Interviewer: The site on this carboxypeptidase regulatory-like domain-containing protein from Chloroflexota mixes hydrophobic side chains, positive charges and exposed backbone. A nanobody has to cover the greasy parts while giving partners to any polar groups it takes away from water.

The target sequence is: MVNEITQQTSTIAVFLGQTQGNAALSGTFVVRSPSPGTFPLKGTVDTKGNFSFTVQQSAGQTPLVFYGTLQQGVYLVGHFCSSSTNTCSASTGYFTAGPKQ

The starting nanobody is: QVQLQESGGGLVQPGGSLRLSCSASGSTSNINLMGWYRQALGKQRELVANIYSGGSTDYIDSVKGRFTISRDNAKNMVYLQMNSLKPEDTAVYFCNALKRGSGPDGRAYEYWGQGTQVTVSS

A model of the two together, with the target as the first chain:
């Protein structure tokens, strides 16, 4: 995860759940660095692999909205912004997340 | 619940070595990621190294080539071999684990050990 305005990088892990036949996503967004923390996420994914989810940060902080596409069926590739409306008018940065063993 | 316990900290001279151990007990299934963090006096806790259940590793730049993280899945143990220690490595070292919950909702849980002190001083 890279903030393109500040050039700050963050190491993240994303845990996603989805009920079969349901576009709704839920799960846990984990910041490993620089400031460790775990945060709930909610969003959607469509049948073409377009996703969007909102991460509720600590109290008093504006949520982060993440959006993009699944690549190769398993990699999340996209952008994020700070938004209280679950949508981004402009990207603040980019991120990737995928299975790692 | 997962319980994490660190050991192996101590006082060492610059250039010396230490090996930290972390024992995981309790409900240890589905631990996807374990790692070591450190916190120096007056600083924020920082990531040092990650190890994934399949054995892949990540390190912060300042420890690459000096520190090695390893995992014994059968014993639920994680180790941090620290070589070529420097005074700036002085910190409390914490073991950390991320566990995926068993439900379909994607919940995950984070667990921390109590920490072990590493002091590098002549």
């Amino acid at each position: 995860m890279v903030n393109e305005i500040t050039q700050q990088t963050s190491t993240i892990a994303v845990f996603l759940g989805q009920t079969q036949g349901n576009a709704a996503l839920s799960g846990t967004f984990v910041v490993r660095s620089p400031s460790p923390g775990t945060f709930p996420l909610k969003g959607t994914v469509d049948t073409k692999g377009n996703f969007s989810f909102t991460v509720q940060q600590s109290a008093g902080q504006t949520p982060l909205v993440f959006y993009g596409t699944l690549q190769q069926g398993v990699y999340l590739v996209g952008h994020f912004c700070s938004s209280s409306t679950n949508t981004c008018s402009a990207s603040t940065g980019y991120f990737t997340a995928g299975p790692k063993q | 619940q997962v319980q994490l316990q660190e050991s192996g900290g101590g006082l060492v001279q610059p250039g010396g070595s230490l090996r930290l151990s972390c024992s995981a007990s309790g409900s240890t299934s589905n631990i996807n990621l374990m790692g070591w963090y450190r916190q120096a006096l007056g600083k924020q806790r920082e990531l040092v190294a990650n190890i994934y259940s399949g054995g892949s590793t990540d390190y912060i730049d300042s420890v690459k080539g000096r520190f090695t993280i390893s995992r014994d899945n059968a014993k639920n143990m994680v180790y941090l071999q620290m070589n070529s220690l420097k005074p700036e490595d002085t910190a409390v070292y914490f073991c950390n684990a991320l566990k995926r919950g068993s439900g379909p909702d994607g919940r995950a849980y984070e667990y921390w050990g109590q920490g072990t002190q590493v002091t590098v001083s002549s």

How should we read the outcomes?

Designer: Structures and outcomes alike are predictions, with no measured affinities behind them. Each trial is compared with the parent sequence, the best design so far. Numbering runs sequentially along each chain rather than following an antibody scheme.

Interviewer: What does Tyr52Gln+Gly54Leu do in the binder's CDR2 loop?

Designer: It is predicted to impair binding severely. In the parent sequence, Tyr52 rests against target Lys100 and Gln101, while Gly54 shares a backbone hydrogen bond with Gln101. The variant has no reliable placement. Losing the ring or crowding the glycine's position could be responsible.

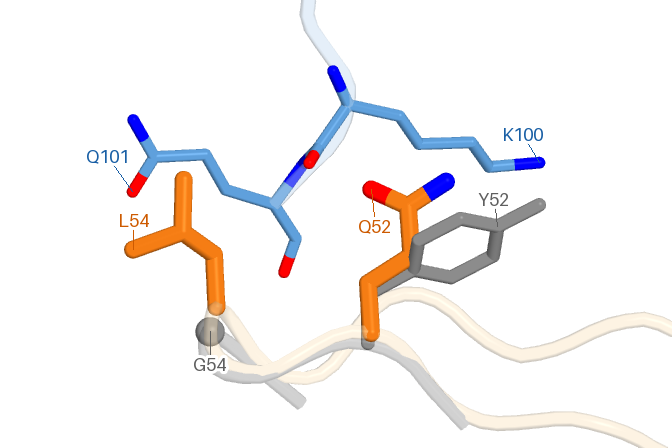
Tyr52Gln+Gly54Leu is overlaid on the parent pose near target Lys100 and Gln101, with old side chains gray, new ones orange and target residues blue. The close-ups each come from a single predicted structure, whose polar contacts are dashed; the discussion ignores those that don't recur across predictions.

Interviewer: And Leu98Phe+Arg100Lys, in CDR3?

Designer: Predicted binding is greatly impaired. Binder Leu98 lies against target Phe15, Val30 and Arg32, and binder Arg100 touches Phe15 and hydrogen-bonds to the backbone of target Leu16. The new contacts are uncertain, but preserving hydrophobicity and charge is apparently not enough.

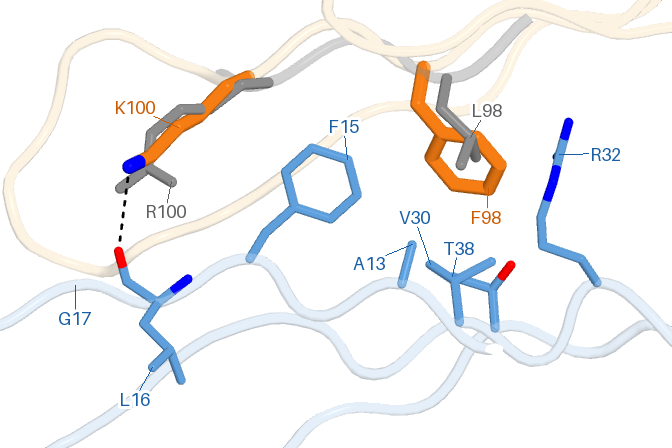
Leu98Phe+Arg100Lys is shown with target Phe15, Leu16, Val30 and Arg32.

Interviewer: How does Tyr52Glu+Arg100Tyr fare?

Designer: This pair is predicted to impair binding sharply. It removes both the ring beside target Lys100 and the arginine that reaches the backbone of target Leu16. No dependable pose emerges, so I cannot say which matters more.

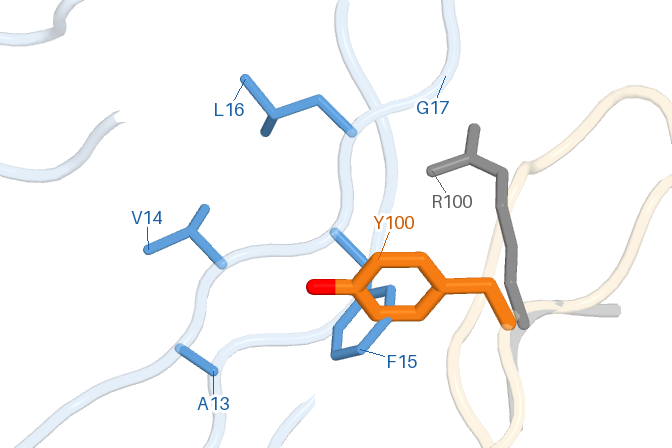
Arg100Tyr is overlaid on the parent pose near target Phe15, Leu16 and Gly17.

Interviewer: What about Gly35Ser+Pro104Ala, in CDR1 and CDR3?

Designer: A large impairment of binding is predicted. Binder Gly35 only grazes target Arg32, and binder Pro104 makes a backbone hydrogen bond with target Gln18. Serine might crowd its surroundings, or alanine might loosen the loop, but without a trustworthy pose these remain guesses.

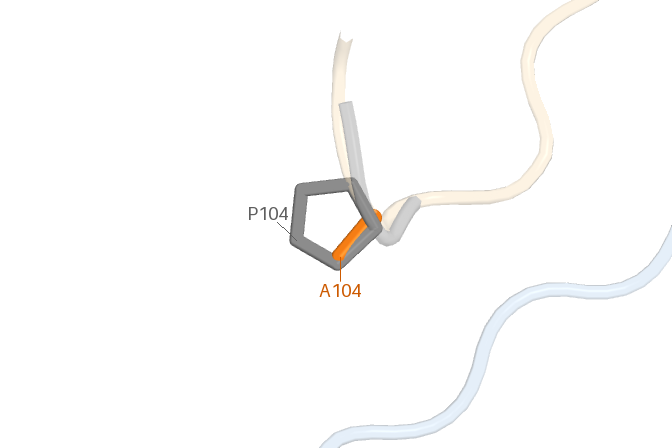
Pro104Ala is shown with no target residue close enough to draw.

Interviewer: What happens with Gly55Arg+Asn96Asp, in CDR2 and CDR3?

Designer: It is predicted to improve binding and becomes the parent sequence. The hydrogen bond from binder Asn96 to target Arg32 becomes a salt bridge from Asp96. Binder Arg55 merely brushes target Gln101, giving up glycine's backbone bond. The binder also loses Tyr52's contact with Gln101, a hydrogen bond from Tyr37 to Arg32, and one from Gly106 to target Thr28. Charge pairing plausibly outweighs those losses, although neither replacement is tested alone.

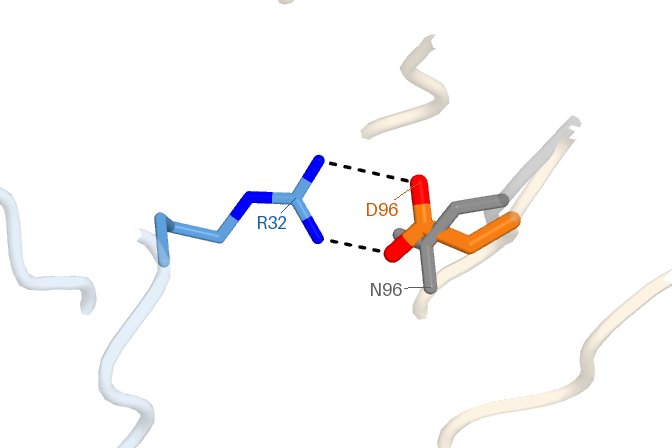
Asn96Asp is shown beside target Arg32.

Interviewer: And Asn50Gln by itself, in CDR2?

Designer: Binding is predicted to improve, so Gln50 is carried forward. Both amides hydrogen-bond to target Arg32, and binder Leu47 loses contact with target Ser33. The contacts do not explain the gain, though the longer side chain may reach the arginine more comfortably.

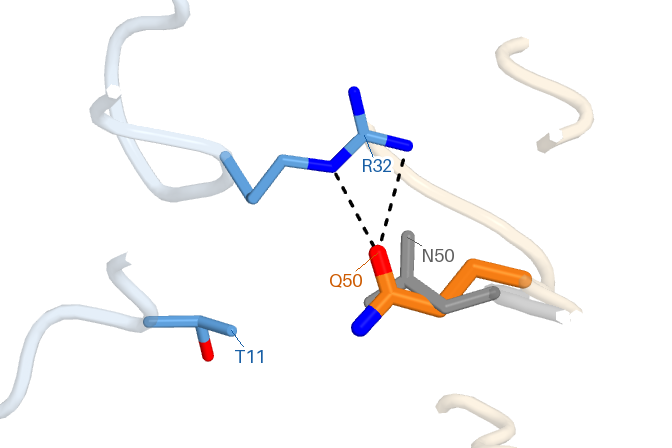
Asn50Gln is shown with target Thr11 and Arg32.

Interviewer: What does Asn32Tyr+Leu33Ile do in CDR1?

Designer: The pair is predicted to improve binding, and both replacements join the parent sequence. Binder Tyr32 keeps asparagine's contact with target Phe15 and adds a hydrogen bond to the backbone of target Lys100. Binder Ile33 only skims target Ala13 and Arg32, whereas leucine leaned on that arginine.

Elsewhere, binder Leu47 regains target Ser33, and binder Arg55 forms a backbone bond with target Gln101. Binder Leu98 loses target Arg32, and binder Arg100 its bond to target Leu16. Tyrosine's ability to offer both a ring and a distant hydroxyl may help, but its contribution is not isolated.

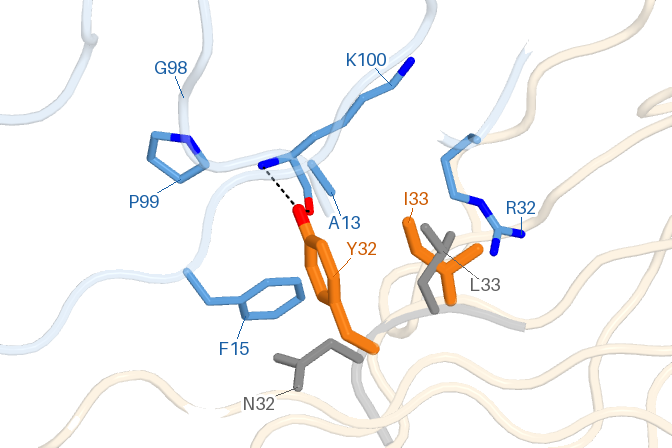
Asn32Tyr+Leu33Ile is shown with target Ala13, Phe15, Arg32 and Lys100.

Interviewer: How about Tyr32His+Gly106Gln, in CDR1 and CDR3?

Designer: It is predicted to impair binding heavily. Binder His32 still meets target Phe15 but lacks the bond to target Lys100. Binder Gln106 settles against target Leu16 and Gly17 and retains a hydrogen bond to target Thr28, yet loses glycine's backbone-to-backbone pairing with it. The added packing seems a poor exchange for those bonds.

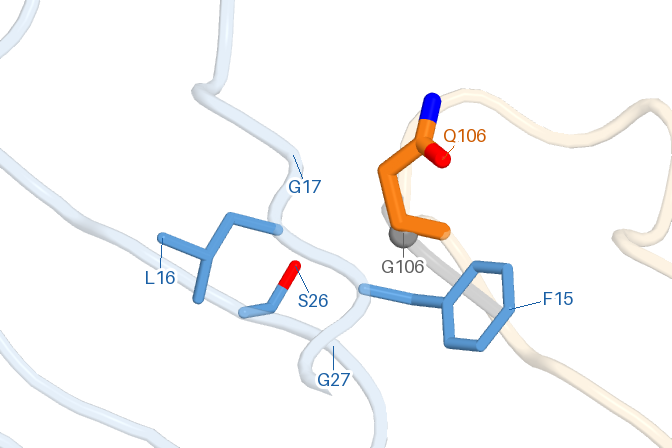
Gly106Gln is shown with target Leu16, Gly17, Ser26 and Gly27.

Interviewer: What is the outcome for Tyr52Gln+Leu98Glu?

Designer: Predicted binding is severely impaired. Binder Leu98 covers target Phe15 and Val30, where burying a carboxylate would probably be costly. The Tyr52 ring also disappears, and no credible pose is available to help separate the effects.

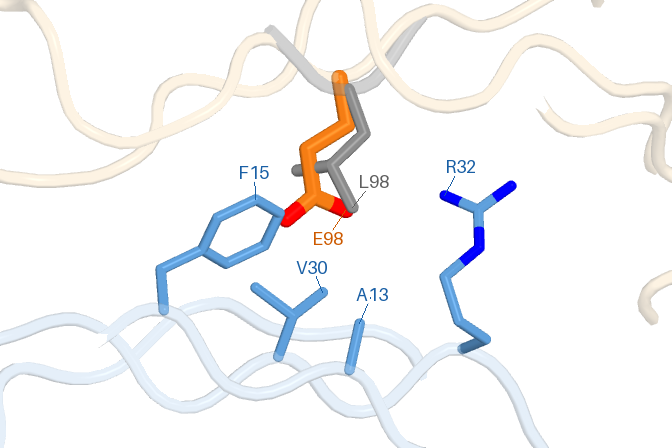
Leu98Glu is overlaid on the parent pose near target Phe15, Val30 and Arg32.

Interviewer: And with the shorter acid, Tyr52Gln+Leu98Asp?

Designer: That too is predicted to impair binding greatly, leaving the placement unresolved. Aspartate is an unlikely substitute for leucine's hydrophobic packing, even with target Arg32 nearby. However, both acid variants carry Tyr52Gln, which could itself account for the damage.

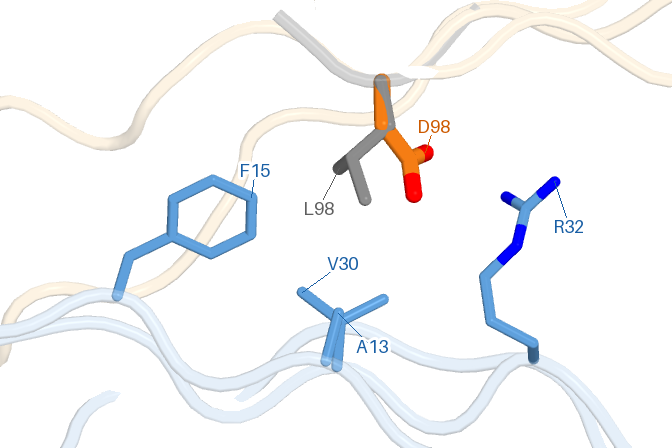
Leu98Asp is overlaid on the parent pose near target Phe15, Val30 and Arg32.

Interviewer: What does Gly54His do alone?

Designer: It is predicted to impair binding. Glycine's backbone bond to target Gln101 disappears, and histidine finds no lasting contact. Binder Tyr52 loses its packing against Gln101, binder Arg55 its backbone bond there, and binder Tyr32 its bond to target Lys100. Glycine's small size or backbone freedom probably helps seat the whole neighborhood.

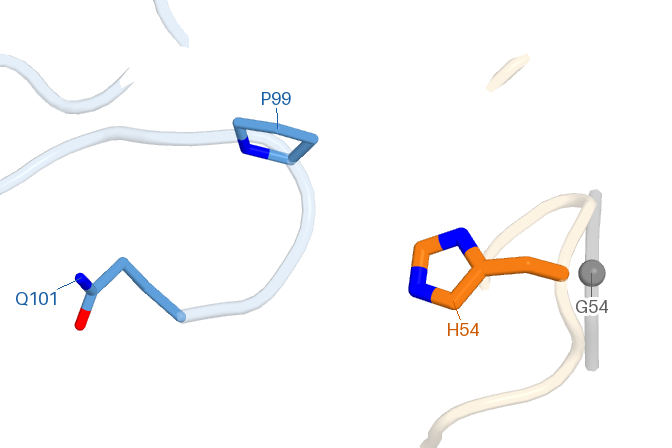
Gly54His is shown with target Pro99 and Gln101.

Interviewer: How does Leu98Tyr+Pro104Ser turn out?

Designer: Binding is predicted to be strongly impaired. Binder Tyr98 keeps target Phe15 and Val30, adds Arg32 and hydrogen-bonds to target Thr38. Binder Ser104 makes a backbone bond with target Gln18, which proline only grazes in this parent sequence. Binder Leu47 gains contact with Arg32, while binder Tyr52 loses target Gln101. These mostly added contacts do not explain the result; strain or a looser loop might.

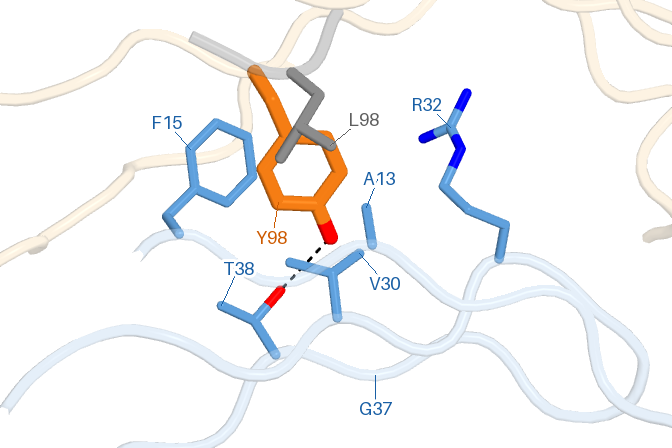
Leu98Tyr is shown with target Phe15, Val30, Arg32 and Thr38.

Interviewer: What about Asp96Gln+Pro104Leu?

Designer: The prediction is a major impairment of binding. Neutral glutamine cannot keep Asp96's salt bridge to target Arg32, and leucine removes proline's constraint on the loop near target Gly17 and Gln18. Either could matter, and the variant cannot be placed reliably.

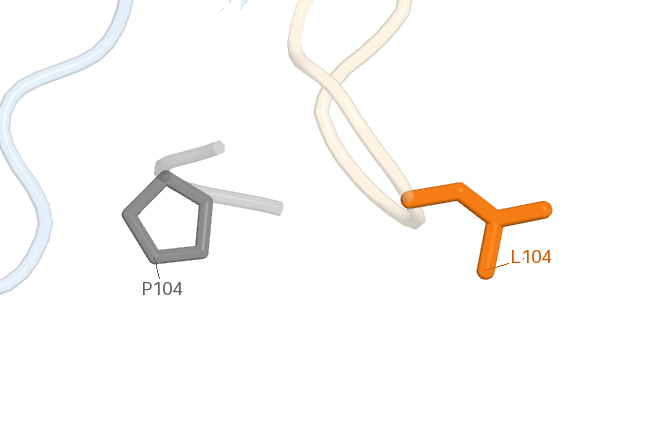
Pro104Leu is overlaid on the parent pose, with no target residue close enough to draw.

Interviewer: And Gln50Trp+Leu98Phe?

Designer: Together they are predicted to impair binding drastically, with no convincing pose. Bulky rings replace both the amide that bonds to target Arg32 and the leucine over target Phe15 and Val30. Crowding is a reasonable suspicion.

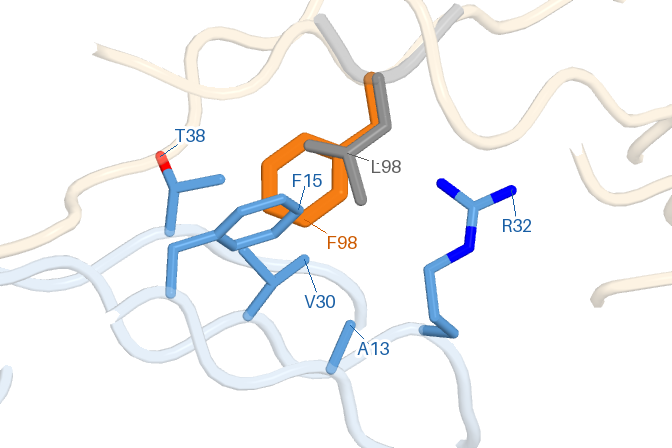
Leu98Phe is overlaid on the parent pose near target Phe15, Val30 and Arg32.

Interviewer: What does Thr57Asp do in CDR2?

Designer: Predicted binding is essentially unchanged, and the parent sequence keeps threonine. Thr57 has only glancing contact with target Lys100, and aspartate makes no persistent contact. An acid seems to gain little from merely being near a positive charge.

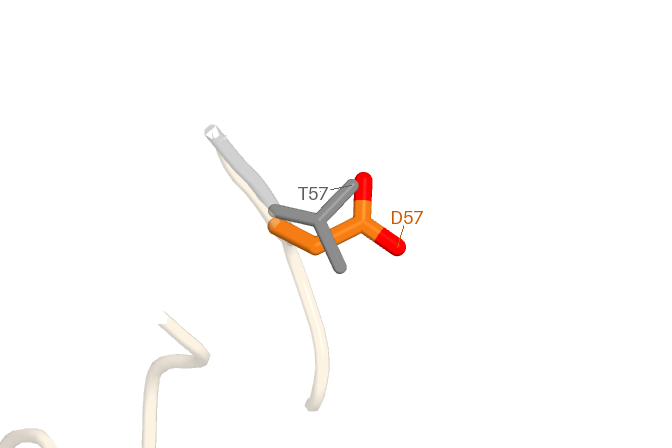
Thr57Asp is shown with no target residue close enough to draw.

Interviewer: How does Gln50Asn+Gly106Phe fare?

Designer: It is predicted to impair binding. Binder Asn50 still bonds to target Arg32, but reverses an earlier favorable replacement. Binder Phe106 trades glycine's hydrogen bonds with target Thr28 for packing against target Gly17 and Gln18. Binder Leu98 regains Arg32, while target Lys100 loses its bond to binder Tyr32 and its packing with binder Ser56. Both replacements may contribute.

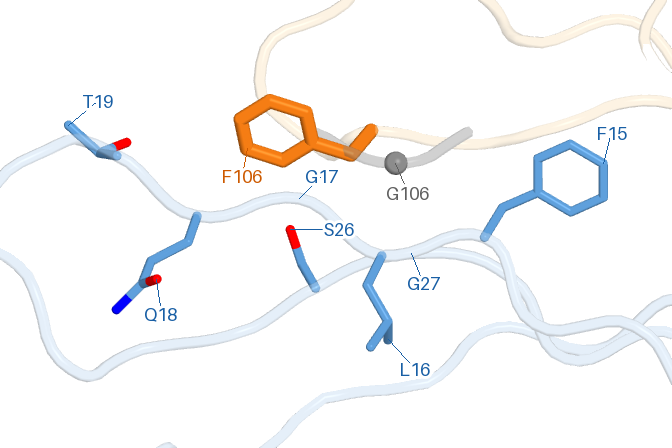
Gly106Phe is shown with target Gly17, Gln18, Ser26 and Gly27.

Interviewer: Which design comes out best overall?

Designer: The one carrying Asn32Tyr+Leu33Ile+Asn50Gln+Gly55Arg+Asn96Asp. It is predicted to bind far better than the starting nanobody, and its interface is modelled with confidence.

Its sequence is: QVQLQESGGGLVQPGGSLRLSCSASGSTSNIYIMGWYRQALGKQRELVAQIYSGRSTDYIDSVKGRFTISRDNAKNMVYLQMNSLKPEDTAVYFCDALKRGSGPDGRAYEYWGQGTQVTVSS

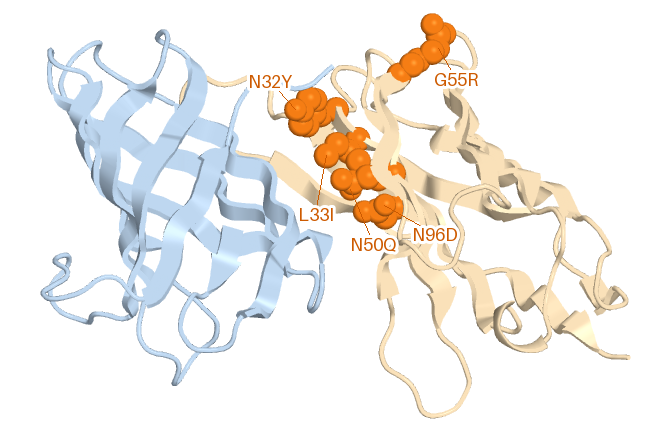
The final complex is shown with the target pale blue, the binder pale orange and side chains that differ from the start as orange spheres.

Interviewer: So what does this target want from a binder?

Designer: The predictions favor surrounding target Arg32 with acidic and polar partners: binder Asp96 and Glu110 for salt bridges, and Gln50 for a hydrogen bond. The nanobody's framework helps here too, with Tyr37 bonding to that arginine's backbone and joining Trp112 against target Pro36.

Around target Phe15, they favor packing from binder Tyr32, Leu98, Arg100 and Ala108, with a medium-sized aliphatic side chain at 98. Variants with acids or aromatic rings there all fare much worse, although each carries a second replacement.

At target Lys100 and Gln101, they favor the binder's Tyr52 ring, an acid at 58, Tyr32's hydrogen bond and backbone pairing from binder positions 54 to 56. Binder Asp105 and Gly106 similarly pair with the backbone of target Gly27 and Thr28.

The predictions argue against adding bulk at binder Gly54. More tentatively, because the evidence comes from paired replacements, they also favor leaving binder Tyr52, Pro104 and Gly106 alone, and keeping backbone hydrogen bonds rather than trading them for extra side-chain packing.